The target is a DUF4125 family protein from an uncultured Desulfovibrio species.

Target sequence: MNDRTERDALLDEIIERELAMFLETPNEGGVASCQQRPETFRVMRRMAHVTHDDDTLRSYLEDLRAAESSGRNFMLEKYARMDDRLPPLSESPLLDEIADAENAFMEEAARIRPDRIRRNSSGMFRRYLRCELETLSPRTLELYAREVRRAKEEGRNPALERHDWLAAYLASGPHAGM

Starting minibinder sequence: MVEITEEDVKGLPEDLRDKVKNAIKLVNDAEESGDDEKKEEYLEILIAIASQLYSDMSPAIHIVIELIERLKSR

Co-folded model of the target and the binder:
Amino acid sequence: MNDRTERDALLDEIIERELAMFLETPNEGGVASCQQRPETFRVMRRMAHVTHDDDTLRSYLEDLRAAESSGRNFMLEKYARMDDRLPPLSESPLLDEIADAENAFMEEAARIRPDRIRRNSSGMFRRYLRCELETLSPRTLELYAREVRRAKEEGRNPALERHDWLAAYLASGPHAGM
Amino acid sequence: MVEITEEDVKGLPEDLRDKVKNAIKLVNDAEESGDDEKKEEYLEILIAIASQLYSDMSPAIHIVIELIERLKSR
Repeated sequence: MNDRTERDALLDEIIERELAMFLETPNEGGVASCQQRPETFRVMRRMAHVTHDDDTLRSYLEDLRAAESSGRNFMLEKYARMDDRLPPLSESPLLDEIADAENAFMEEAARIRPDRIRRNSSGMFRRYLRCELETLSPRTLELYAREVRRAKEEGRNPALERHDWLAAYLASGPHAGM
Repeated sequence: MVEITEEDVKGLPEDLRDKVKNAIKLVNDAEESGDDEKKEEYLEILIAIASQLYSDMSPAIHIVIELIERLKSR
């Protein structure tokens, strides 16, 4: 069995567990409207995970399983943090290191693809990511930090890779009559 | 054929509604004329909008992705 089939199964399991958490999140705002579009949620989560290596994905799946066993919901926690309705979920210097690195990748991506990516937000991407990172175990944070450091060393841009993945996904897909 | 209505774009930021409606009209016109090359070109306008909404972390991206999928599946 090749590693790509096993990786796809890993991604599918992660995404379905995230979707279950997402659909369980009570909300009075835009999150509820997004709950009516599960296929789009799956696309967005797959895009978010496509740049992670297998070690990070396996560690994150363990985080999801542990959260389920303890009655935690990562989606609820992330959105509550976005709304300042919970105190910080964790404290680690890796939170800002990863968030700063990913934000820098986005700034670089905007310079490379100015026709698709314009930075006109006052930090919403970084804030959203930092809230998400707060739900992660220390091990998953360490693995993610290793990824962003390696990407920088190798001259890769994970933010650009995710944007390119999304564009390719939306451009391909089935058309009626084929 | 699935028609795309004003209700379908209502959840978008006001500054994007006209851009999205115009791009959809271009896609529809290209499809009606059988011009597959133009249809793909005009779909790229919507894809660029989706990419921008992602970079802004805007929940409106869900609307645009759904619209692109509907245009591709009809």

All structures and binding effects described here are computed, and none has been measured.

## Variant 1: Glu69→Lys

Glu69, in binder helix 4, only grazes the target's Tyr169 and Leu170. With Glu69→Lys, the predicted affinity for the target falls, and the parent sequence is kept. The lysine brushes the target's Glu39 and Thr40, while binder Glu66 loses its salt bridge to target Arg37. A positive charge nearby may disturb that pairing.

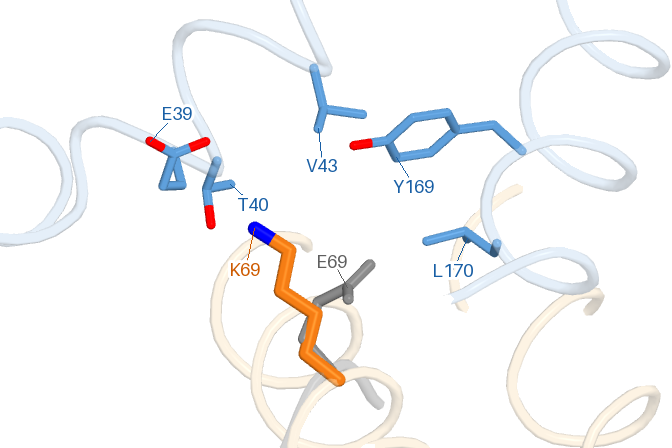
Glu69→Lys near target Glu39, Thr40, Tyr169 and Leu170, with the old side chain in gray, the new one in orange and target residues in blue. Each close-up shows one of several predicted models, with close polar atoms joined by dashes; the text counts only contacts that most of the models share.

## Variant 2: Asp56→Glu

Asp56, in binder helix 3, lies at the fringe of the target's Arg118, Asn120 and Met124. Under Asp56→Glu, the modelled interaction is essentially unaffected, so the mutation is not adopted. Glutamate keeps the same charge and marginal contacts. Binder Ser55 replaces Gln52 in hydrogen bonding to the target's Arg118 backbone, perhaps an even exchange.

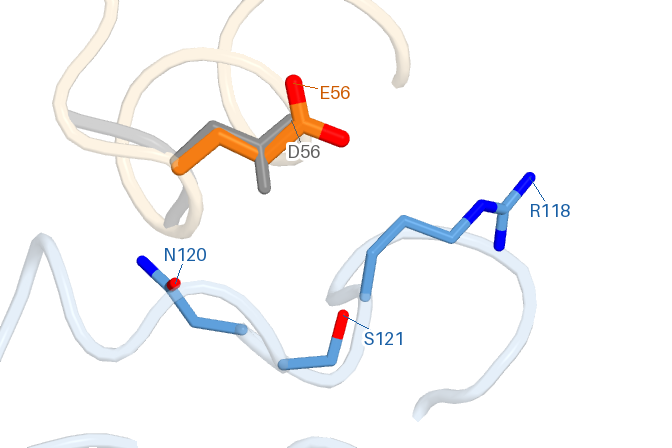
Asp56→Glu beside target Arg118, Asn120 and Ser121.

## Variant 3: Leu43→Gln + Pro59→Val + Glu66→Gln

Binder Leu43 has no lasting target contact, Pro59 skims the target's Cys34, and Glu66 forms the salt bridge with Arg37. The prediction marks this variant as probably a much worse binder, and it is discarded. No reliable binding arrangement emerges. Neutralising Glu66 is a plausible cause, but the other mutations could equally disturb the binder's fold.

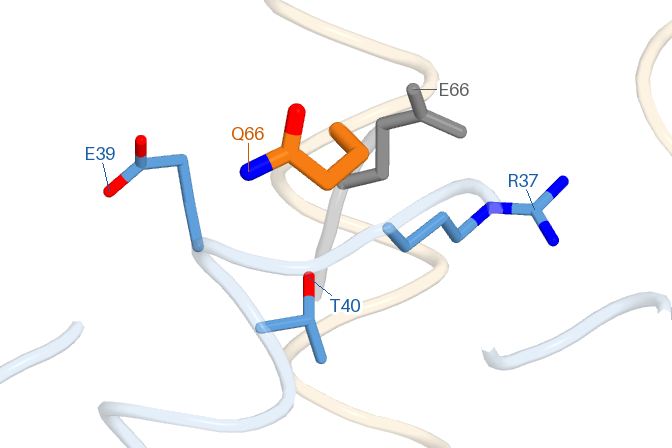
Glu66→Gln, superimposed on the parent's pose, near target Arg37, Glu39 and Thr40.

## Variant 4: Ile47→Met + Ala48→Leu + Met57→Leu

In binder helix 3, Ile47 rests on the target's Ala167, Leu170 and Ala171, and Ala48 on Arg116. Met57, in the following loop, lies against target Met124, Phe125 and Tyr128. Together, these changes sharply decrease the predicted affinity and are dropped. The binder cannot be placed with confidence. All the side chains remain nonpolar, which suggests a problem of shape, though no single mutation can be blamed.

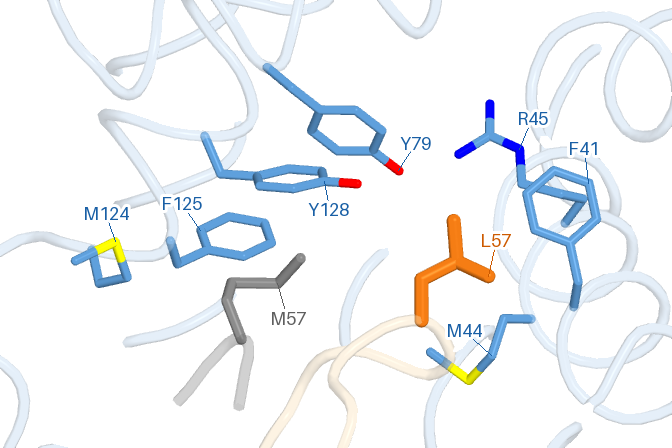
Met57→Leu, superimposed on the parent's pose, among target residues including Met44, Met124, Phe125 and Tyr128.

## Variant 5: Gln52→Ile

Gln52, in binder helix 3, leans on the target's Arg118 and hydrogen bonds to its backbone. With Gln52→Ile in place, the binder is predicted to outbind the parent sequence, and this variant becomes the new parent.

Ile52 contacts both Arg116 and Arg118 in the target loop and makes a backbone-to-backbone hydrogen bond with Arg116. Binder Ser51 also bonds to the Arg116 backbone, and binder Asp8 and Asp15 gain salt bridges to target Arg37 and Arg118, respectively. Arginine has a hydrocarbon stem beneath its charged tip, and isoleucine may fit against these stems in a way that settles the loop.

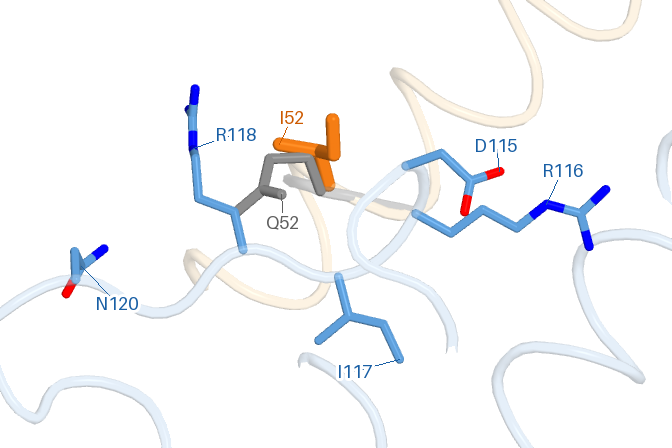
Gln52→Ile beside target Arg116, Ile117 and Arg118.

## Variant 6: Met57→Gly

Binder Met57 covers the target's Met124, Phe125 and Tyr128. With Met57→Gly, the computed affinity falls steeply, and the parent sequence stands. Glycine scarcely reaches this patch. Binder Tyr54 gains contact with target Met106, but Ile52 loses its packing on target Arg116, and Ser55 its packing on Ile117. In this sequence context, the lost hydrophobic contact seems to go uncompensated.

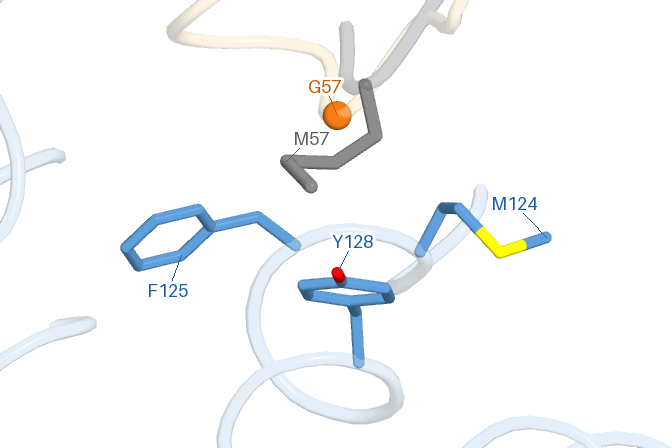
Met57→Gly facing target Met124, Phe125 and Tyr128.

## Variant 7: Ile63→Met + Glu66→Ala + Glu69→Asn

In binder helix 4, Ile63 lightly touches the target's Arg37, Glu66 pairs with it, and Glu69 now rests on target His175. Under this variant, interaction is predicted to be strongly disfavoured, and it is set aside. Met63 remains marginal, Ala66 cannot form a salt bridge, and Asn69 has no stable partner. Binder Asp8 also releases Arg37. Leaving that arginine unpaired may be costly, although the mutations cannot be judged separately.

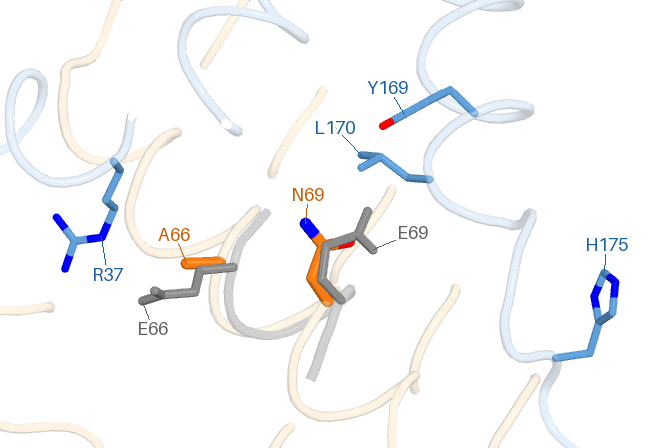
Glu69→Asn and Glu66→Ala near target Arg37, Tyr169, Leu170 and His175.

## Variant 8: Asp56→Gln + Glu69→Leu + Ser73→Ala

In the current parent, Asp56 forms a salt bridge with the target's Arg118, Glu69 touches His175, and Ser73 has no steady contact. This combination is modelled as a probably neutral change and is not retained. Gln56 makes a backbone hydrogen bond with target Asn120, Leu69 meets target Glu39, and Ala73 remains unengaged. The salt bridges of binder Asp8 and Asp15 disappear, suggesting that neither is essential.

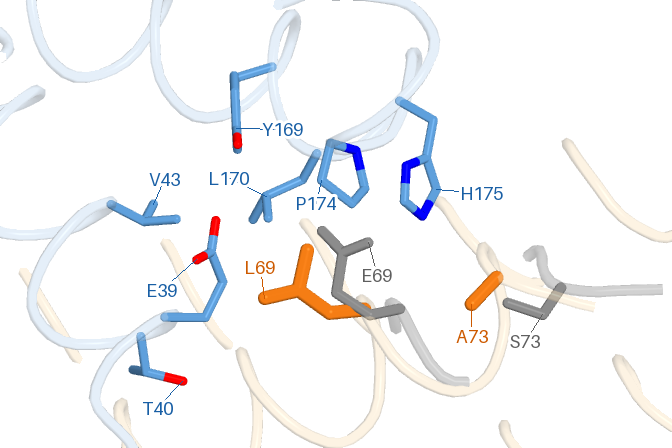
Glu69→Leu and Ser73→Ala near target Glu39, Thr40, Leu170 and His175.

## Variant 9: Glu44→Arg

Glu44, in binder helix 3, forms a salt bridge with the target's Arg116. The Glu44→Arg change decreases the binder's predicted affinity, leaving the parent sequence in place. Arg44 finds no lasting partner. The likely reason is electrostatic, since an attraction to Arg116 gives way to a pair of like charges.

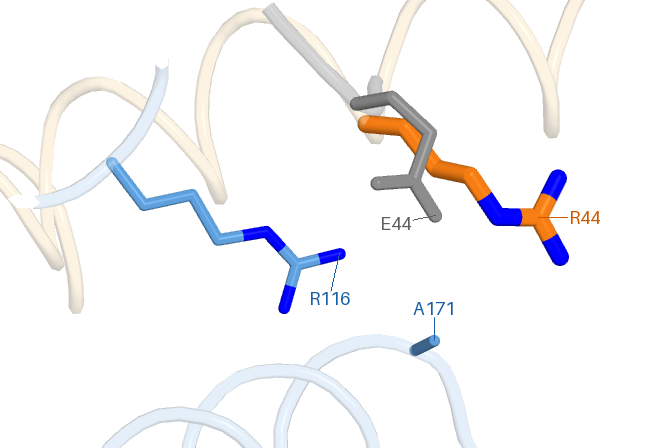
Glu44→Arg near target Arg116 and Ala171.

## Variant 10: Ile52→Leu

Binder Ile52 sits against the target's Arg116 and Arg118, with its backbone bonded to that of Arg116. With Ile52→Leu in place, the binder is expected to underperform the parent sequence by a wide margin, so isoleucine stays. Leucine keeps these contacts. The salt bridge from binder Asp15 to target Arg118 is lost, but it was also lost in variant 8 without evident cost. The contacts thus leave the result unexplained, although isoleucine's branching nearer the backbone may matter.

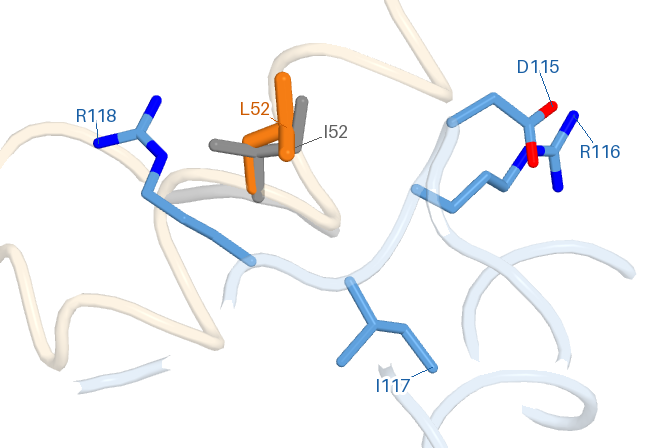
Ile52→Leu beside target Arg116, Ile117 and Arg118.

## Variant 11: Ala50→Val + Asp56→Glu + Glu66→Lys

Binder Ala50 just reaches the target's Leu170, while Asp56 and Glu66 pair with target Arg118 and Arg37, respectively. With these mutations, predicted affinity drops sharply, and none is carried forward. The modelled complex has no dependable arrangement. Asp56→Glu was neutral in the starting design, so suspicion falls more on the charge reversal facing Arg37 or the added bulk at position 50.

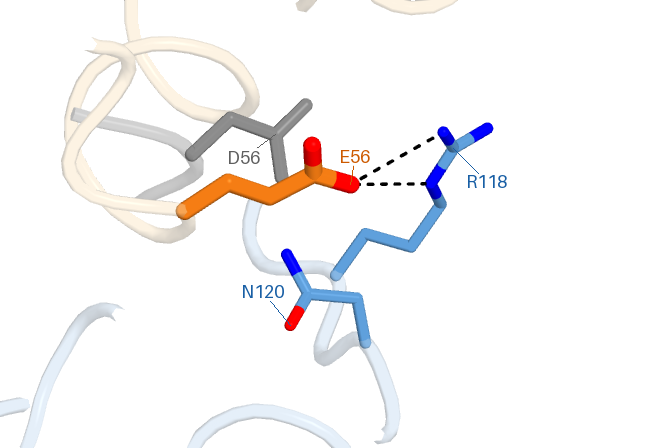
Asp56→Glu beside target Arg118 and Asn120.

## Variant 12: Glu44→Asp + Tyr54→His + Pro59→Val

Binder Glu44 pairs with the target's Arg116, Tyr54 nestles against Met47 and His163, and Pro59 grazes Cys34. Under this variant, the computed interaction is heavily disfavoured, and the parent sequence is kept. No convincing pose is found. Aspartate may be too short for the salt bridge, histidine offers less nonpolar surface than tyrosine, and valine lacks proline's backbone restraint. Any of these could contribute.

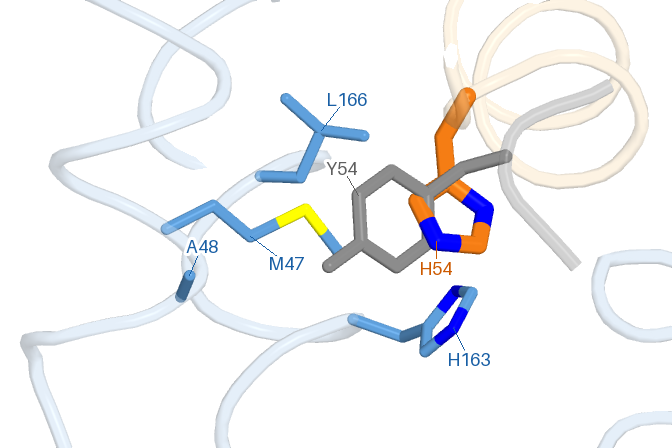
Tyr54→His, superimposed on the parent's pose, near target Met47, His163 and Leu166.

## Variant 13: Ile47→Leu

Binder Ile47 lies on a helical surface formed by the target's Ala167, Leu170 and Ala171. Ile47→Leu is predicted to be a roughly neutral change and is not taken up. Leucine contacts target Arg116 instead. Binder Ser51 shifts from target Arg116 and His163 to Ile117 and the Arg118 backbone, and binder Tyr54 reaches target Met106. The gains and losses appear to balance.

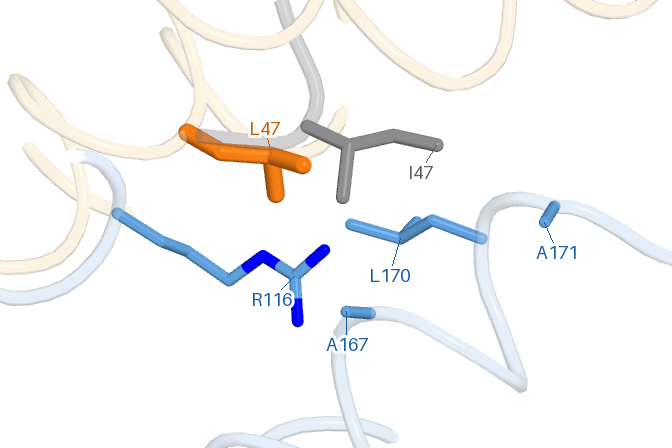
Ile47→Leu among target Arg116, Ala167, Leu170 and Ala171.

## Variant 14: Ala48→Ser + Asp56→Gln + Glu69→Leu

In this parent, Ala48 only borders the target's Asp115 and Arg116, Asp56 pairs with Arg118, and Glu69 touches His175. These changes do not appreciably alter the predicted affinity, and the parent sequence remains. Ser48 stays peripheral, Gln56 brushes target Arg118 and Asn120, and Leu69 again meets target Glu39. As in variant 8, the salt bridges of binder Asp8, Asp15 and Asp56 seem dispensable.

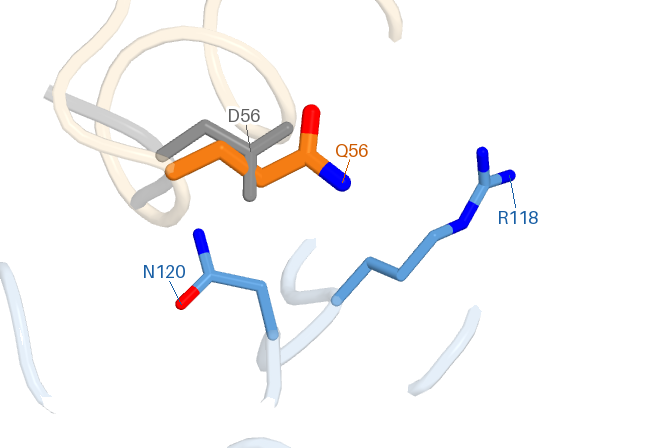
Asp56→Gln beside target Arg118 and Asn120.

## Variant 15: Ile52→Gln + Ile65→Val + Glu69→Gln

Binder Ile52 contacts the target's Arg116 and Arg118, Ile65 spans Thr40, Met44 and Leu170, and Glu69 lies on His175. With these mutations in place, the binder is predicted to fall far short of the parent sequence, which is retained. Gln52 returns to target Arg118 without engaging Arg116, the shorter Val65 misses target Met44, and Gln69 merely skims target Tyr169. Reversing the gain of variant 5 probably explains part of the loss, and thinner packing at position 65 may add to it.

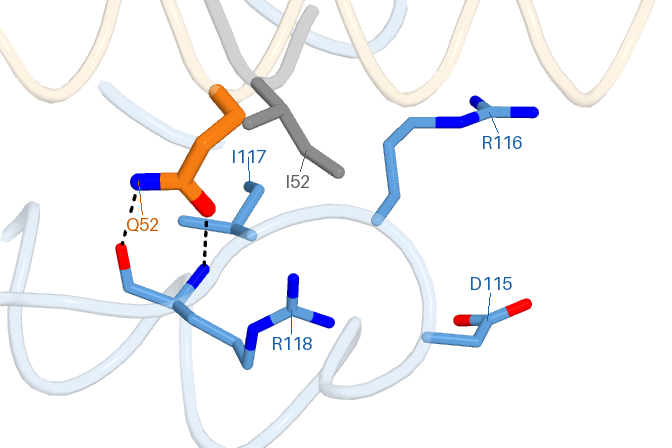
Ile52→Gln beside target Arg116, Ile117 and Arg118.

## Variant 16: Glu40→Lys + Asp56→Gln + Met57→Gly

Glu40, in binder helix 3, has no persistent target contact. Asp56 pairs with the target's Arg118, and Met57 covers Met124, Phe125 and Tyr128. With this combination, the predicted affinity rises, and all three mutations are kept.

Lys40 still makes no steady contact, and Gly57 hardly touches the methionine's former patch. Gln56, however, hydrogen bonds to target Asn120 and the Arg118 backbone and lies against Arg119 and Asn120. Binder Tyr54 extends its packing to target Met106, Phe125 and Arg162.

Met57→Gly alone was strongly unfavourable, and Asp56→Gln previously appeared only in neutral variants. One reading is that glycine gives glutamine the room or flexibility to engage the target loop, offsetting the lost methionine. A contribution from Lys40 cannot be excluded.

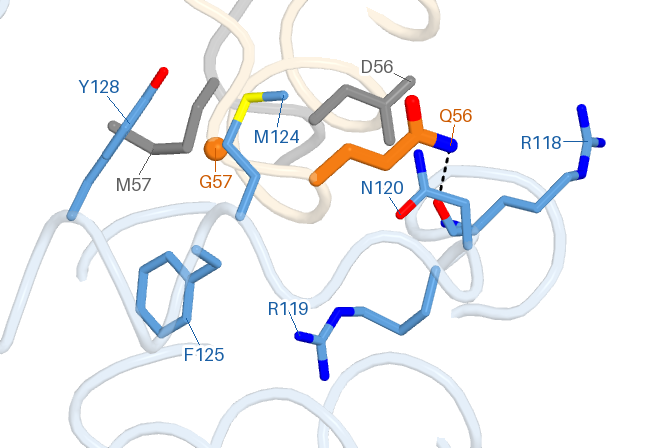
Asp56→Gln and Met57→Gly near target Arg118, Arg119, Asn120, Met124, Phe125 and Tyr128.

## The final design and the target's preferences

Variant 16 is the best design overall. It carries Glu40→Lys + Gln52→Ile + Asp56→Gln + Met57→Gly, has a confidently modelled interface, and is predicted to bind far better than the starting design.

Final sequence: MVEITEEDVKGLPEDLRDKVKNAIKLVNDAEESGDDEKKKEYLEILIAIASILYSQGSPAIHIVIELIERLKSR

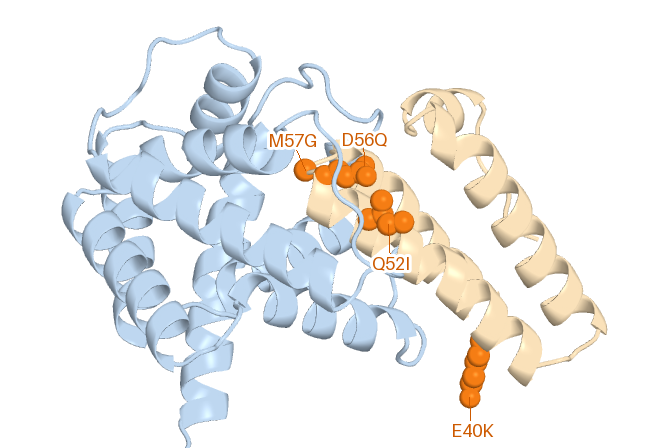
The final complex, with the target in pale blue, the binder in pale orange and side chains that differ from the start as orange spheres.

The predictions favour a binder that covers the target's nonpolar helical surface while gripping its Arg116–Asn120 loop. Binder Ile47, Ile61, Ile65 and Ile68 supply aliphatic packing around target Met44 and Leu170, and Tyr54 sets an aromatic ring among target Met47, Met106, Phe125 and His163. Of these positions, only 47 was varied alone, and it accepts leucine. Along the loop, position 52 favours isoleucine over both glutamine and leucine, with Ser55 and Gln56 providing hydrogen bonds. Position 57 favours methionine over glycine unless the accompanying mutations of variant 16 are present.

At the edges, the predictions favour glutamate at binder position 44, facing target Arg116, and probably at 66, facing Arg37, although 66 was never changed alone. Binder Glu69 and Lys72 hydrogen bond with the target's tail around His175, though leucine at 69 is tolerated in combination. The changes to avoid are a positive charge at 44 or 69, probably any loss of the acid at 66, leucine at 52, and removal of the Met57 side chain on its own.